A tryptophan near the start of the chain marked one end of a largely helical site on the conjugative transfer protein MobI(A/C), from an unclassified Haliea. Facing it was a 90-residue minibinder with two helices. Nothing was measured: every structure and effect described here was a computed prediction.

Target: MTIHDKDPWYQSFRDLIAVEVSALREQTQSQVNYFWQQHHETHATRPYDEWGRLGLRLRDRSVVFGIEWYLNSYYGPRKKRVVVSKAVTLAADRSAKLAEVTSKLKAWELELTQSLEPQFTIVRRQLDEFVKMNLRAQIYVQRKQKLRSTNG

Starting binder: QLLKEIKADMNAYLKFKQRMEQVIEELEAELREVEEEEEEGEDDDDDEEREEEKRRIRRRIAQARQKLQNRQQAWIKAMLALLEELEEEE

Each trial made swaps in the template, the best binder so far, and was compared with it.

The first trial was L3→F/Q73→D. The binder's L3 had rested on the target's W9, while Q73 only grazed the target's Q126. All told, the variant was predicted to bind more weakly. It had no reliable placement, so contacts could not explain the loss.

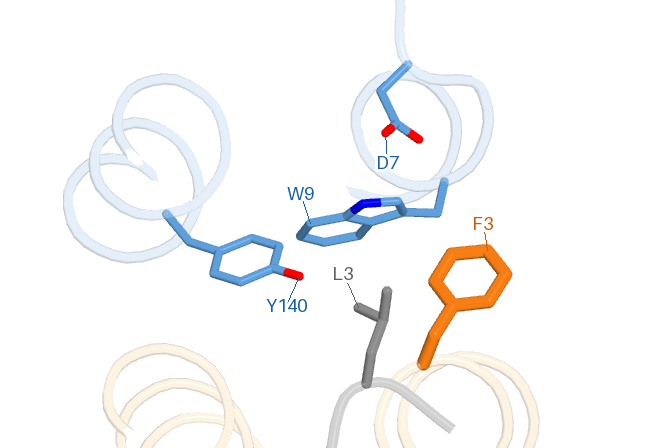
L3→F near the target's D7, W9 and Y140, with the old side chain gray, the new one orange and target residues blue. Dashes in these pictures mark polar contacts in a single prediction; a bond that most other predictions lack is treated as absent in the text.

In K17→Y/E87→L, the lysine had formed a salt bridge with the target's E20, and the glutamate had brushed its R143. According to the model, the pair likely diminished binding greatly. The complex became uncertain, perhaps because both swaps removed charges complementary to the target.

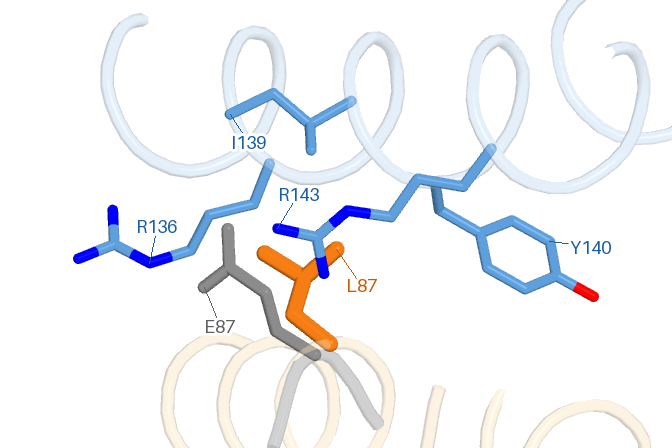
E87→L near the target's R136, I139, Y140 and R143.

M79→I/L83→M altered residues that both lay against the target's M133, with M79 also reaching F13, and L83 reaching R136 and A137. So changed, the binder was expected to bind far less readily. No dependable arrangement emerged. Both replacements were hydrophobic, which suggested that shape mattered here too.

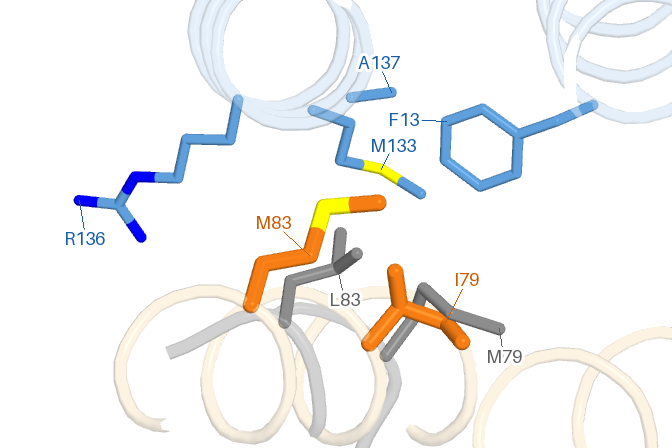
M79→I/L83→M near the target's F13, M133, R136 and A137.

In R65→L/Q72→R, the arginine had lacked a steady partner, while the glutamine had hydrogen-bonded to the target's E20 and Q126. Judged against the template, the swaps conferred improved predicted binding and were carried forward. L65 remained unengaged, but R72 formed a salt bridge with E20 and lay along Q126 and F130. Arginine's long stem and charged tip plausibly suited an acid beside an aromatic ring.

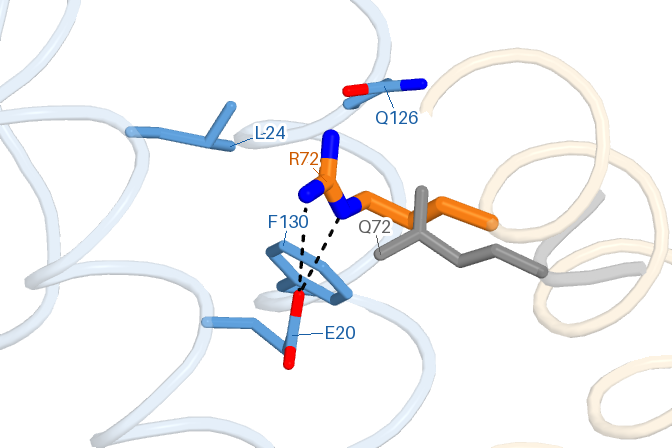
Q72→R near the target's E20, L24, Q126 and F130.

L83→A/E90→K replaced a leucine touching the target's F13, M133, R136 and A137, and a glutamate paired with its R143. The predicted change in binding was a large decrease. The binder's position was doubtful, but alanine might have left a hollow, and lysine might have repelled R143.

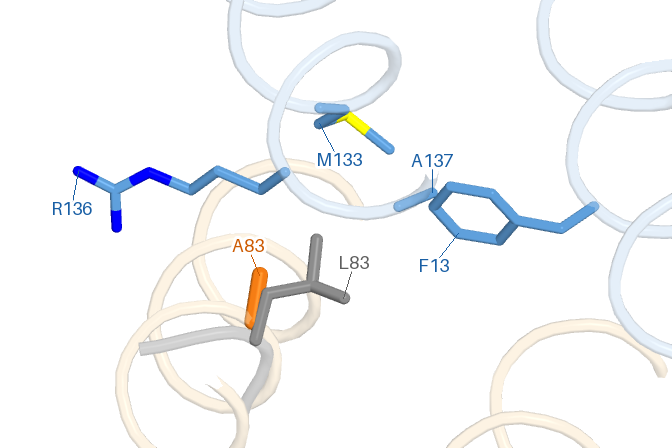
L83→A near the target's F13, M133, R136 and A137.

E21→V/E90→L changed a glutamate with no lasting contact and the one bridged to the target's R143. Overall, this variant was modelled to bind more strongly, and it became the template. V21 found no partner, while L90 settled against the target's Y140, R143 and L147, and the binder's E87 took over the salt bridge. The binder's tip had probably gained nonpolar contact without sacrificing the charge pairing.

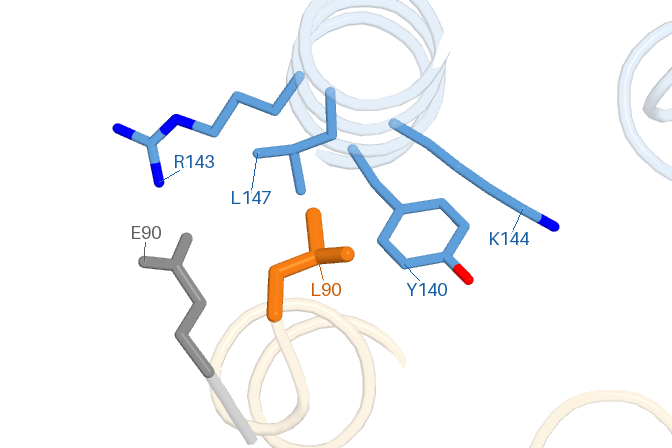
E90→L near the target's Y140, R143, K144 and L147.

Before L3→Q/Q69→E, the leucine had touched the target's W9, and the glutamine had leaned on its I122 and hydrogen-bonded to Q119. The model indicated that the swaps likely diminished binding. Q3 kept W9 and hydrogen-bonded to the target's D7, while E69 bonded to Q126. However, the binder's R72 left F130 and E87 lost its salt bridge, which may have outweighed the new bonds.

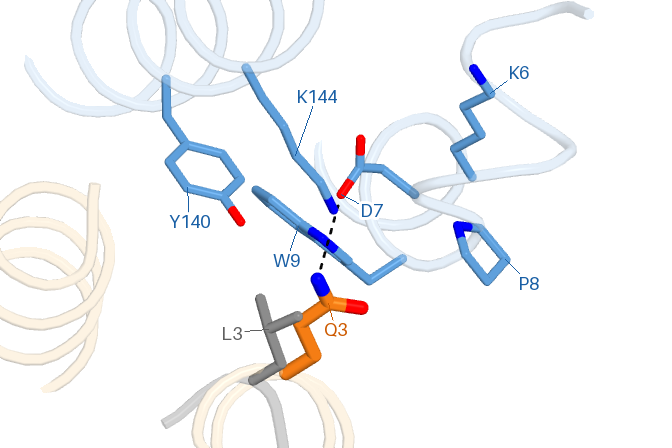
L3→Q near the target's D7, P8, W9 and Y140.

L3→A/L80→K replaced the same leucine beside the target's W9 and another lying across its K132 and M133. With these swaps, the binder was expected to bind more readily, and both were kept. A3 scarcely reached W9, but the binder's K7 now did. K80 retained M133 and formed a salt bridge with the target's E129. Lysine seemed suited to this border between nonpolar and acidic surface, although neither swap was tested alone.

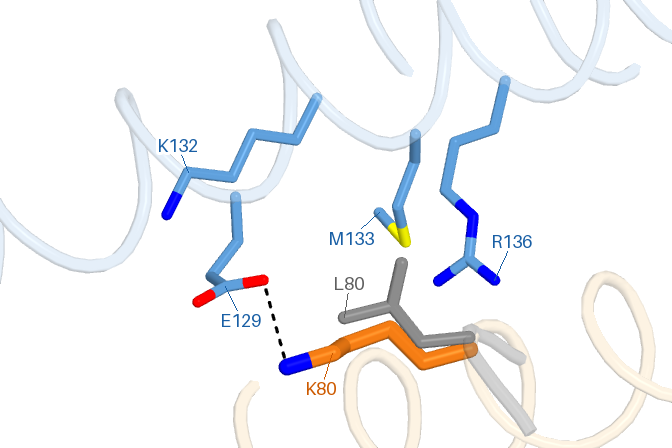
L80→K near the target's E129, K132, M133 and R136.

In L86→A/E87→Y, the leucine had spanned the target's W9 and Y140, and the glutamate had paired with its R136. Relative to the template, the swaps conferred greatly diminished predicted binding. A86 held only Y140, while Y87 met I139 and Y140 and hydrogen-bonded to R143. The added aromatic contact apparently could not repay the loss of W9 and the salt bridge.

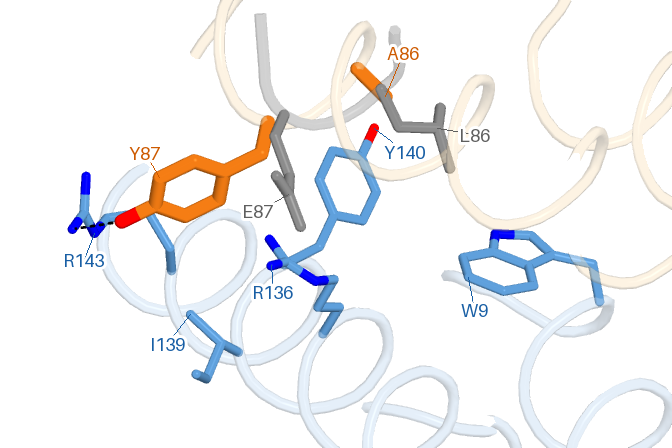
L86→A/E87→Y near the target's W9, R136, I139, Y140 and R143.

L83→H/L86→S changed two leucines that shared the target's W9, the first also touching M133 and A137, the second Y140. The computed effect was a large decrease in binding. H83 touched only R136, and S86 only Y140. Polar side chains were presumably poor partners for this hydrophobic patch.

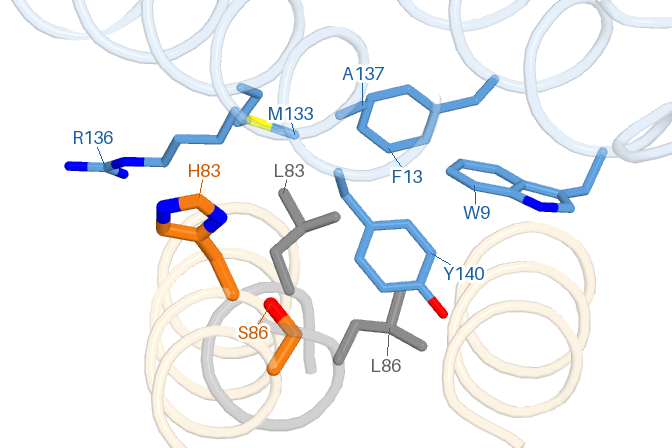
L83→H/L86→S near the target's W9, F13, M133, A137 and Y140.

In E35→Q/Q69→A, the glutamate had made no steady contact, while the glutamine had engaged the target's Q119 and I122. On balance, the variant was predicted to bind more strongly, and it was adopted as the template. Q35 stayed unengaged, and the backbone of A69 hydrogen-bonded to the target's Q126. The binder's R58 and L65 now reached the target's Y34 and Q27, respectively, so the smaller side chain may have let the helix settle closer.

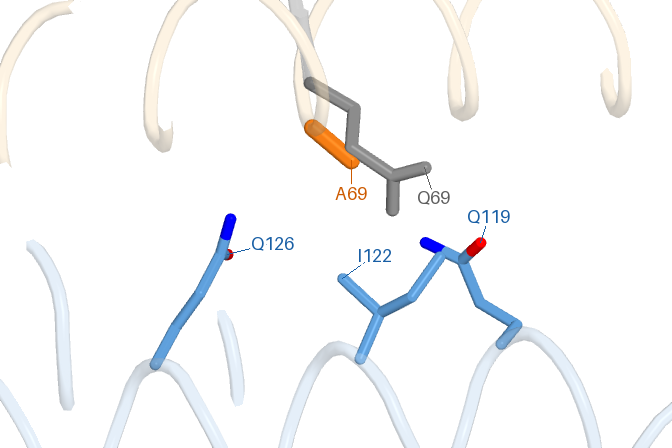
Q69→A near the target's Q119, I122 and Q126.

L14→E/I76→F replaced a leucine resting on the target's L16 and an isoleucine nestled among its Q126, E129, F130 and M133. By the model's account, binding likely fell sharply. E14 sat close to the like charge of the target's E20, and F76 kept only F130. Repulsion and an oversized ring could each have contributed.

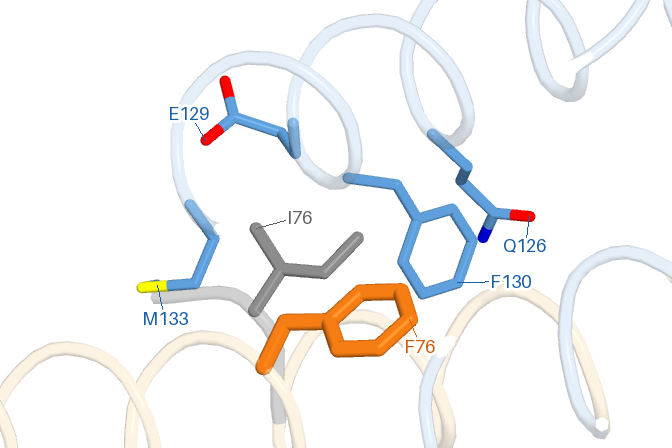
I76→F near the target's Q126, E129, F130 and M133.

R58→W/I76→Q changed that isoleucine again, along with the arginine lying against the target's Y34. Thus altered, the binder was expected to bind less readily. W58 found no steady partner. Q76 kept the isoleucine's neighbours and hydrogen-bonded to the backbone of the target's Q126, but the binder's Q73 lost its own bond to that residue. An amide may have been too polar for this recess.

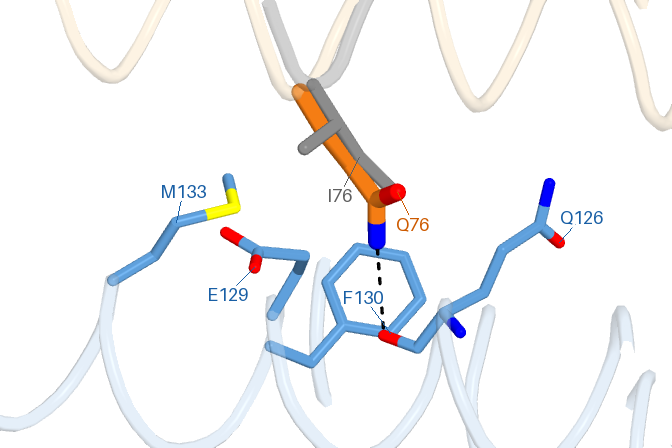
I76→Q near the target's Q126, E129, F130 and M133.

In R58→M/L86→H, the old residues had touched the target's Y34 and its W9 and Y140, respectively. Set against the template, the pair conferred much weaker predicted binding. M58 made no lasting contact, and H86 kept only Y140. Like alanine and serine, histidine lost W9, suggesting that leucine was better shaped to bridge the two rings.

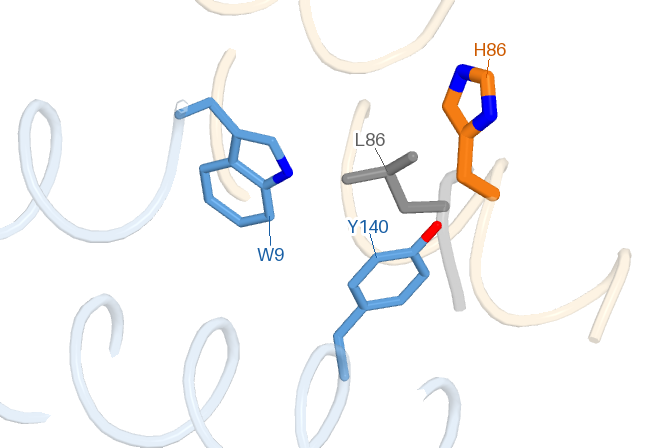
L86→H near the target's W9 and Y140.

In Q66→L/L83→G, the glutamine had skimmed the target's Q119 and I122, and the leucine had sat against its W9, M133 and A137. The predicted change in binding was a decrease. L66 remained marginal, G83 hardly reached W9, and the binder's M10 lost the target's S12 and F13. Glycine probably left a gap and may have loosened the helix.

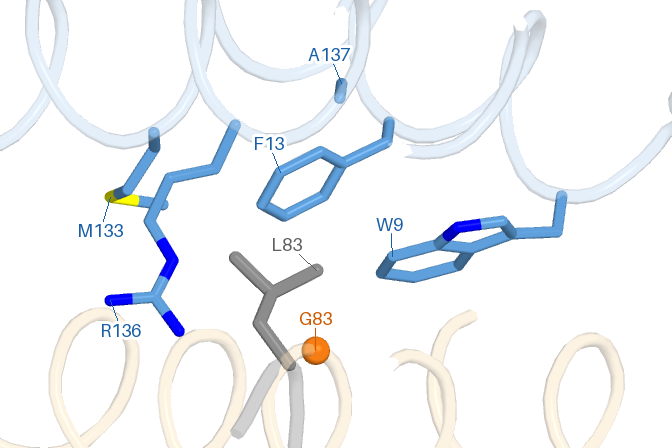
L83→G near the target's W9, F13, M133, R136 and A137.

The best design overall carried L3→A/E21→V/E35→Q/R65→L/Q69→A/Q72→R/L80→K/E90→L. It was predicted to bind far better than the starting binder, with a confidently modelled interface.

Final binder: QLAKEIKADMNAYLKFKQRMVQVIEELEAELREVQEEEEEGEDDDDDEEREEEKRRIRRRIAQALQKLANRRQAWIKAMKALLEELEEEL

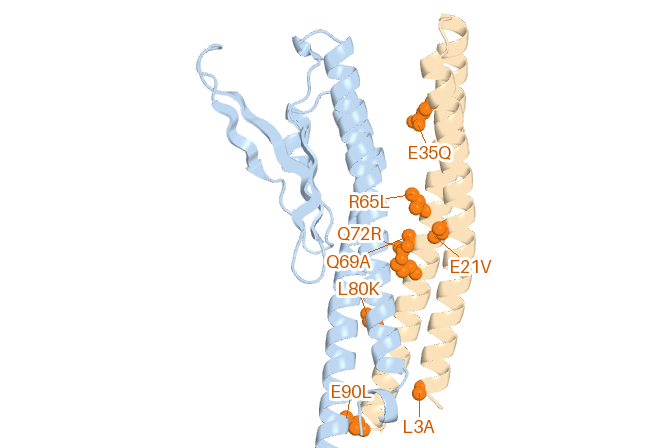
The final complex, with the target pale blue, the binder pale orange and side chains that differ from the start as orange spheres.

The predictions favored a closely fitted hydrophobic core: the binder's M10, W75, I76, M79, L83 and L86 against the target's W9, F13, L16, F130, M133 and Y140, extended by L90 toward L147. Around it they favored complementary charges, with the binder's K17 and R72 facing E20, K80 facing E129, and E87 facing R136 or R143. Alanine suited binder positions 3 and 69, and arginine at 58 held the target's Y34 where tryptophan and methionine did not.

Because swaps came in pairs, these preferences remained inferences. The modelled results argued against replacing the binder's L83 or L86, putting an aromatic or polar side chain at 76, removing the charge at 17 or 87, or placing like charges near the target's E20 and R143.